Scientist: The target is a DUF5673 domain-containing protein from Flavobacteriales, possibly just one domain of it: MQIKFMKFSYANKRLYLNLVLGILWTIIGSSYFFEKENMKWNHYLFIVLGLLYLMMFAYEYLNKYFEITNEKIKLFSIPQKEIKISDIEEVKYYADEYTFKTENKSLKIVKSQVNKTQLSELENFFTNLQTELKKNAV

The starting design is an 86-residue minibinder: SMLRFDIKVAALVAEGDPHQAYTAARAALIVLKILLADVQREIKNGEGDLELNKREEKEYKEMIEEVEELIKEIEKMIAAEDAAHN

Folding the sequences together gives this model.
């Protein structure tokens, strides 16, 4: 028995843009604490925004984008989604999106958000699954 | 990208603190210009999906115009503050 497990990361450009923006907004928001005159409600907005970007970066860096096992495809969105590969009835690629459909749900993966070093693995999986589904449609 | 939301946050902050909003808007402008230059390089070199890259280029150009307008508005607010003190 072979265990097949593929975990796909976000593209570096997308992932680290969130980190840069998170750091940038937190620094700008925090610089205000050294001025004495006002601590108004709207002055916290950039700190909150920066922290949201940093939390999004941490989540995406640690959990990755999605994973494919022998049995399922799991998307690490919020909330997380998964589909069983055996339940997949149709796959298609259109406008930068891979779509995997079952009878009652679908899962979409954006090609440009996948790390470039892993695109060959994704393409091979998609093509093999598409071929299997066409064989079984007869 | 959530940069359109970031621009709106800067506009809201400008009403309470135009100097902080100015700094944030200038930073957003620099980031947007870097992103625009990178997507324009991809288009020139035929890299990636052309239709997606053209859409991103259009969005970055629109956001740059919005930020440049916001910066001019904030500069007027700062100038008005300085005139009031003199």
């Amino acid at each position: 028995m072979q265990i097949k497990f593929m975990k796909f990361s976000y593209a570096n450009k997308r992932l680290y843009l969130n980190l840069v923006l998170g750091i940038l907004w937190t620094i700008i928001g925090s610089s205000y604490f050294f001025e004495k005159e006002n601590m108004k409600w709207n002055h916290y907005l950039f700190i909150v925004l920066g922290l949201l970007y940093l939390m999004m970066f941490a989540y995406e860096y640690l959990n990755k984008y999605f994973e494919i096992t022998n049995e399922k495809i799991k998307l690490f969105s919020i909330p997380q989604k998964e589909i069983k590969i055996s339940d997949i009835e149709e796959v298609k690629y259109y406008a930068d999106e891979y779509t995997f459909k079952t009878e009652n749900k679908s899962l979409k993966i954006v090609k440009s958000q996948v790390n470039k070093t892993q695109l060959s693995e994704l393409e091979n999986f998609f093509t093999n699954l598409q071929t299997e589904l066409k064989k079984n449609a007869v | 990208s959530m940069l359109r939301f970031d621009i709106k946050v800067a506009a809201l902050v400008a009403e309470g603190d135009p100097h902080q909003a100015y700094t944030a808007a200038r930073a957003a402008l620099i980031v947007l210009k870097i992103l625009l230059a990178d997507v324009q390089r991809e288009i020139k070199n035929g890299e990636g999906d052309l239709e997606l890259n053209k859409r991103e280029e259009k969005e970055y150009k629109e956001m740059i115009e919005e930020v440049e307008e916001l910066i001019k508005e904030i500069e007027k607010m700062i100038a008005a503050e300085d005139a009031a003190h003199n």

What is the site like?

Colleague: It is a largely hydrophobic helical surface, with additional strand and loop residues. Every structure and ranking here is computed, and none reflects a measurement. The starting design has no reliable placement on the target. Each candidate is compared with the parent, the best design so far.

Scientist: What does Ala10Trp do in the binder's first helix?

Colleague: Ala10 has no assignable contacts. The candidate ranks worse, and its placement is too uncertain to say why.

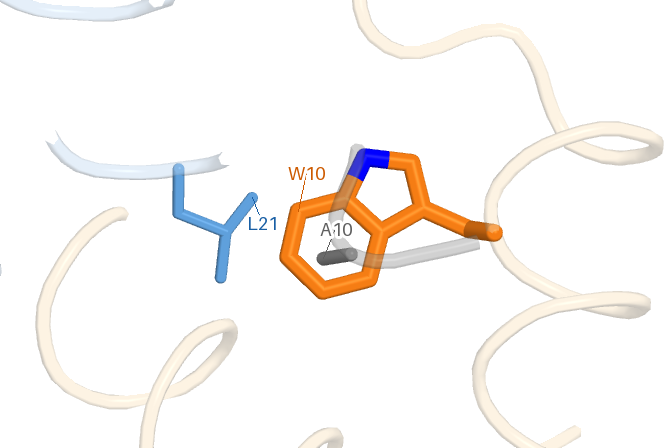
Ala10Trp near target Leu21, with the old side chain gray, the new one orange and target residues blue. These views use one predicted model apiece and draw its polar contacts as dashes; the description keeps to bonds found in a majority of the models.

Scientist: And Leu3Asp, in the same helix?

Colleague: Leu3's partners are also unknown. This ranks worse too, with no dependable contacts to explain it.

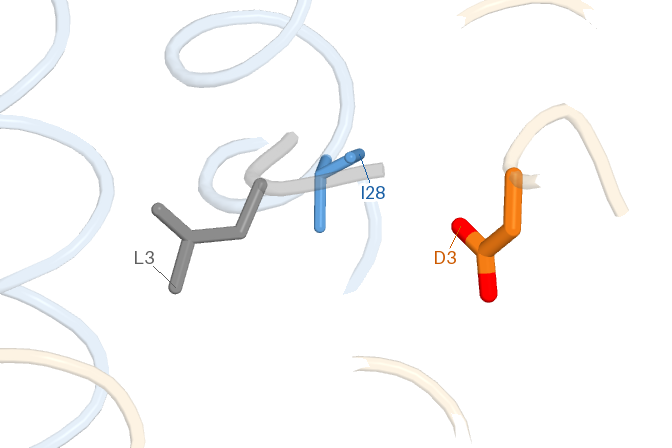
Leu3Asp with target Ile28.

Scientist: What about Ala27Thr, in the second helix?

Colleague: Ala27 cannot be placed against the target either. The ranking hardly moves, and the pose stays unresolved.

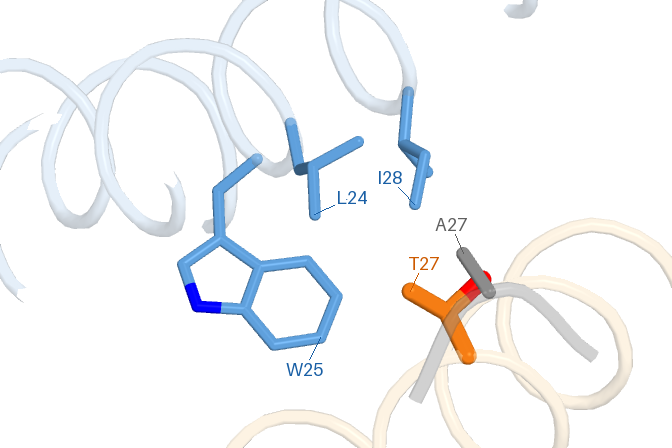
Ala27Thr with target Leu24, Trp25 and Ile28.

Scientist: How does Asp17Thr fare, in the loop between those helices?

Colleague: It removes a charge whose partners are uncertain. The candidate ranks worse, for no visible structural reason, so the starting design remains the parent.

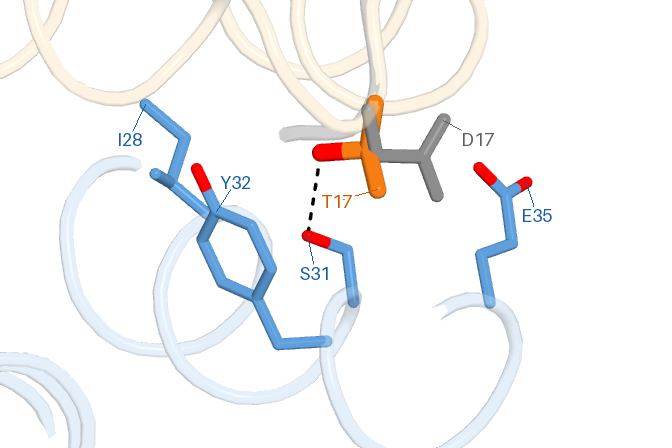
Asp17Thr with target Ile28, Ser31, Tyr32 and Glu35.

Scientist: And Leu52His, in the third helix?

Colleague: Leu52 has no trustworthy contacts. The candidate ranks far better and becomes the parent. A defined pose emerges, with His52 lying against target Asp96 and hydrogen bonding to it and to Ser112. Histidine probably helps locate the binder through polar bonds that leucine's side chain cannot make.

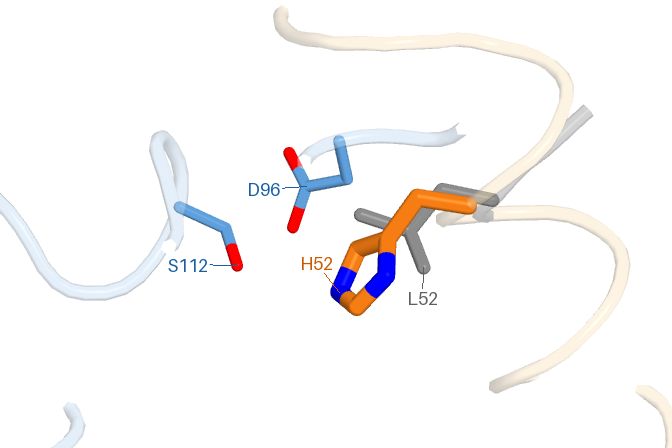
Leu52His with target Asp96 and Ser112.

Scientist: What happens with Asp49Lys, in the loop before that helix?

Colleague: Asp49 hydrogen bonds to target Tyr93 but sits near the like charge of target Asp96. Reversing its charge ranks far worse, and the pose becomes uncertain. A long, positive side chain may be unable to replace the short polar contact.

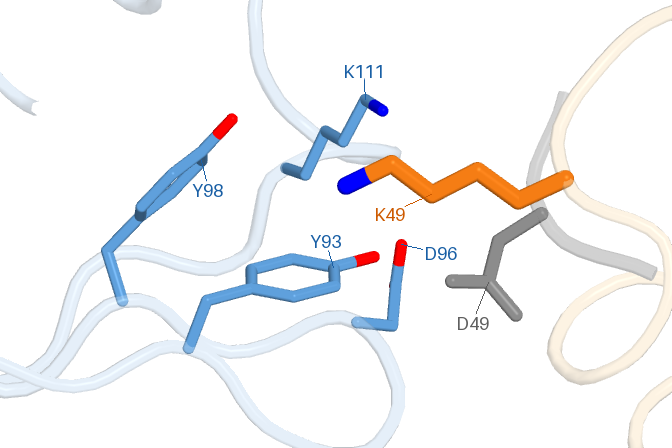
Asp49Lys with target Tyr93, Asp96, Tyr98 and Lys111.

Scientist: And Asp49Thr?

Colleague: Starting from that same bond to target Tyr93, this ranks about level, so Asp49 stays. Threonine bonds to target Asp96 instead, and the backbone of binder Met2 gains a hydrogen bond to target Tyr53. Position 49 seems to need a short hydrogen-bonding group more than a negative charge.

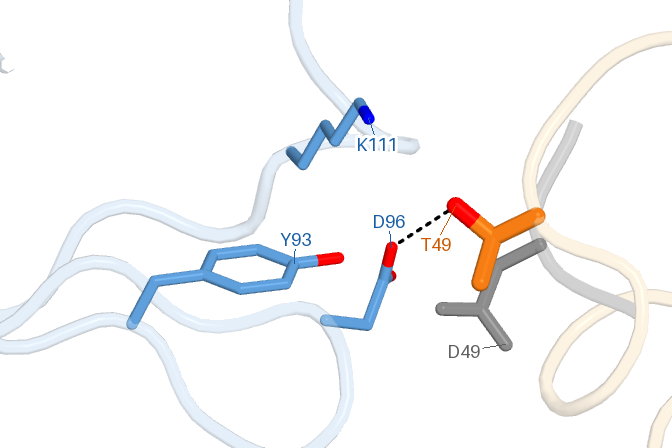
Asp49Thr with target Tyr93, Asp96 and Lys111.

Scientist: What about Arg55Val, in the third helix?

Colleague: Arg55 only grazes target Ala95. The ranking is essentially unchanged, and the change is not kept. Valine finds no lasting partner, though binder Ala27 now meets target Trp25. Position 55 probably contributes little.

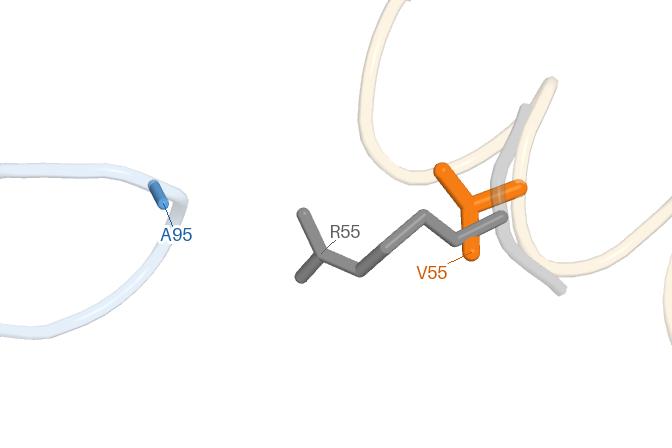
Arg55Val with target Ala95.

Scientist: How about Leu3Val?

Colleague: In this parent, Leu3 rests against target Leu21. The candidate ranks far worse. Valine only brushes target Leu21 and Tyr53, although binder Met2 gains a backbone bond to the latter. The shorter side chain probably lacks the reach, and valine also suits helices less well.

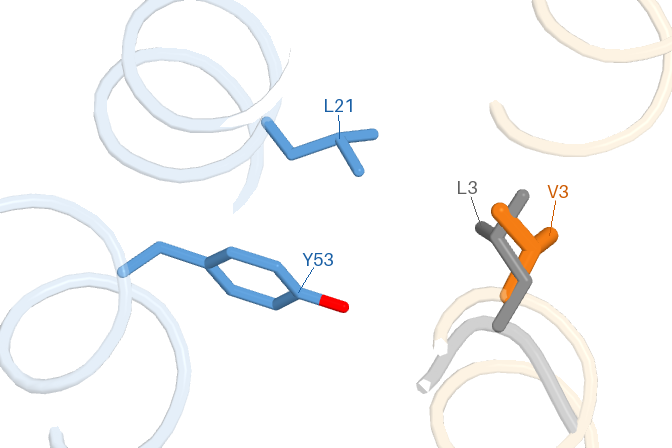
Leu3Val with target Leu21 and Tyr53.

Scientist: What does Gly16Trp do, at the end of the first helix?

Colleague: Gly16 makes glancing contact with target Lys40, Asn42 and His43. With tryptophan the design ranks far worse and loses its defined placement. There may be no room for so large a ring.

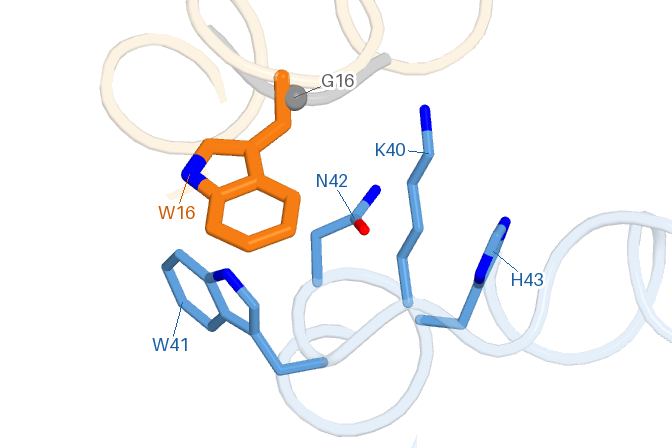
Gly16Trp with target Lys40, Trp41, Asn42 and His43.

Scientist: And Gly16Val?

Colleague: It replaces the same lightly touching glycine and ranks worse. Valine contacts target Trp41, binder Ala24 trades target Ile28 for Trp25, and binder Met2 bonds to target Tyr53 through its backbone. Added bulk seems to shift the binder, with valine less disruptive than tryptophan. Glycine's flexibility may also suit the helix end.

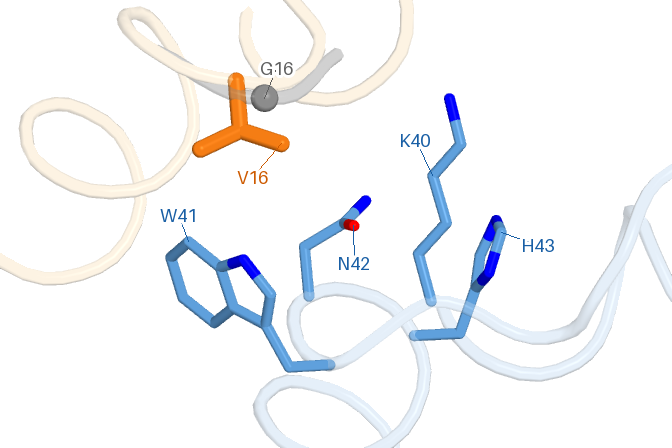
Gly16Val with target Lys40, Trp41, Asn42 and His43.

Scientist: What about Asp6Ala, in the first helix?

Colleague: Asp6 hydrogen bonds to target Trp25 and Tyr53, and nestles against both and Leu49. Alanine ranks far worse, leaving no reliable pose. The likely loss is the carboxylate, which can accept bonds from the indole NH and the phenolic hydroxyl.

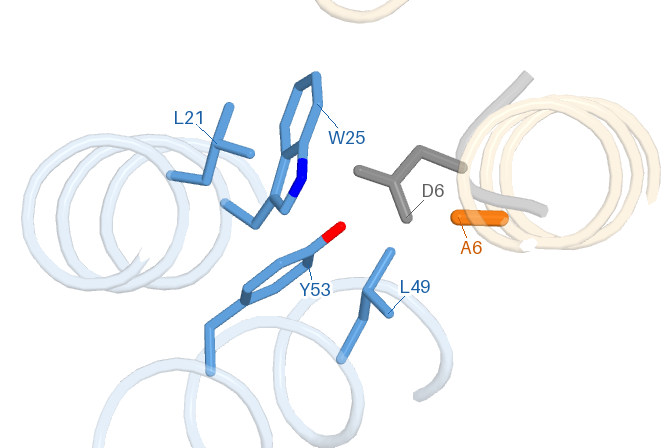
Asp6Ala with target Leu21, Trp25, Leu49 and Tyr53.

Scientist: And Ala24Ile, in the second helix?

Colleague: Binder Ala24 sits against target Ile28 and Phe46. The change ranks far worse, and the binder can no longer be placed with confidence. Isoleucine probably overfills a tight space.

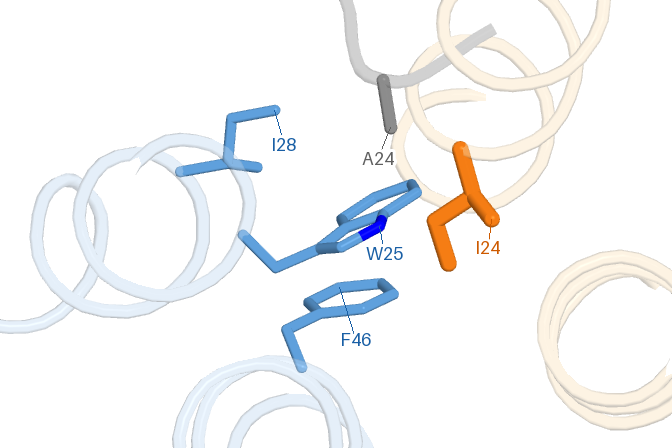
Ala24Ile with target Trp25, Ile28 and Phe46.

Scientist: How does Val31Phe fare, further along that helix?

Colleague: Val31 leans on target Leu21. The candidate ranks worse. The ring reaches target Val20, Leu21 and Leu24, but binder Leu35 loses target Leu17, and binder Ala27 moves from target Leu24 to Trp25. The local gain apparently costs the helix its fit elsewhere.

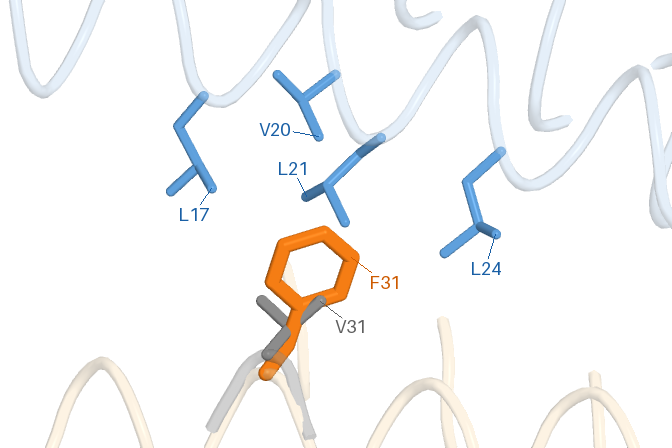
Val31Phe with target Leu17, Val20, Leu21 and Leu24.

Scientist: What happens with Asp6Arg?

Colleague: This replaces the aspartate bridging target Trp25 and Tyr53. It ranks far worse, with no settled pose. Arginine is long and donates hydrogen bonds, so together with alanine it suggests that a compact acceptor is needed.

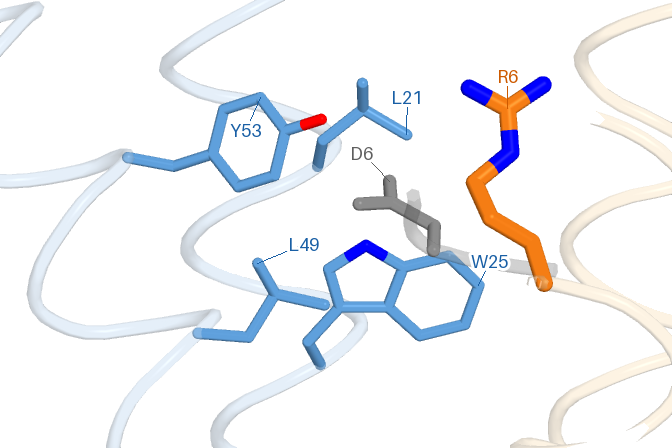
Asp6Arg with target Leu21, Trp25, Leu49 and Tyr53.

Scientist: And Ala24Gly?

Colleague: It removes the methyl group from the residue facing target Ile28 and Phe46. This ranks better and joins His52 in the parent. Glycine only skims target Trp25, Ile28 and Phe46, but binder Ala10 now meets target Phe46, and binder Ala28 meets target Trp25. The charge of binder Asp49 also no longer crowds target Asp96. Less bulk plausibly lets the helices settle closer, which fits the isoleucine result.

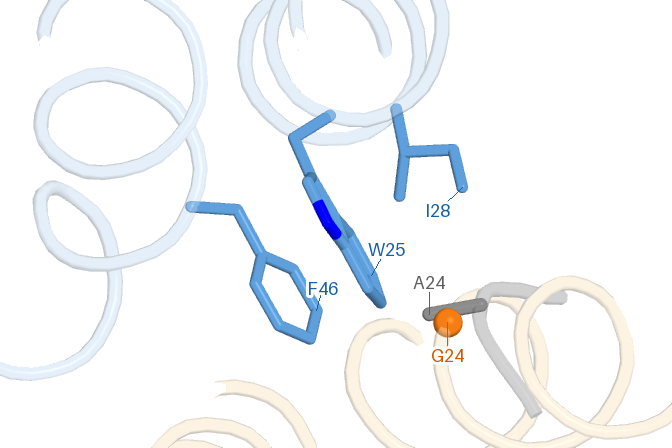
Ala24Gly with target Trp25, Ile28 and Phe46.

Scientist: What about Glu51Ile, in the third helix?

Colleague: Glu51 hydrogen bonds to target Tyr94. Isoleucine ranks better and is carried forward. It lies against target Tyr94 and Ala95, where nonpolar packing may be worth more than a hydrogen bond that competes with water.

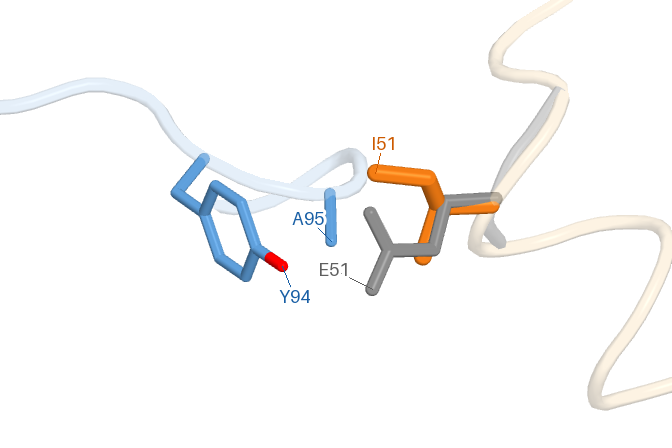
Glu51Ile with target Tyr94 and Ala95.

Scientist: Which design comes out best overall?

Colleague: The one combining Leu52His, Ala24Gly and Glu51Ile ranks far better than the start and has a confident predicted interface: SMLRFDIKVAALVAEGDPHQAYTGARAALIVLKILLADVQREIKNGEGDLIHNKREEKEYKEMIEEVEELIKEIEKMIAAEDAAHN

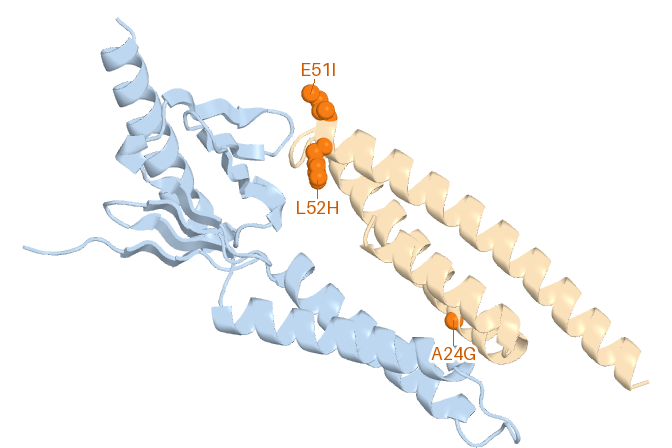
The final complex, with the target pale blue, the binder pale orange, and Ala24Gly, Glu51Ile and Leu52His as orange spheres.

Scientist: So what does this target want from a binder?

Colleague: The predictions favor a close-fitting hydrophobic face with well-placed polar groups. Binder Leu3 and Val31 cover target Leu21, while binder Phe5, Val9, Ala10, Leu12 and Val13 cover the patch formed by target Leu45, Phe46 and Leu49. Binder Asp6 supplies a short acceptor for target Trp25 and Tyr53. Modelled salt bridges join binder Asp17 to target Lys36, and binder Asp38 and Glu42 to target Lys13, though no candidate tests them in this pose.

Against the target stretch from Tyr93 to Asp96, the favored binder has a short polar residue at 49, isoleucine at 51 and histidine at 52. That histidine still touches target Asp96 in the final model, but without its earlier hydrogen bonds.

The predictions also favor glycine at binder positions 16 and 24. They argue against adding bulk there or at 31, shortening Leu3, replacing Asp6, or putting lysine at 49.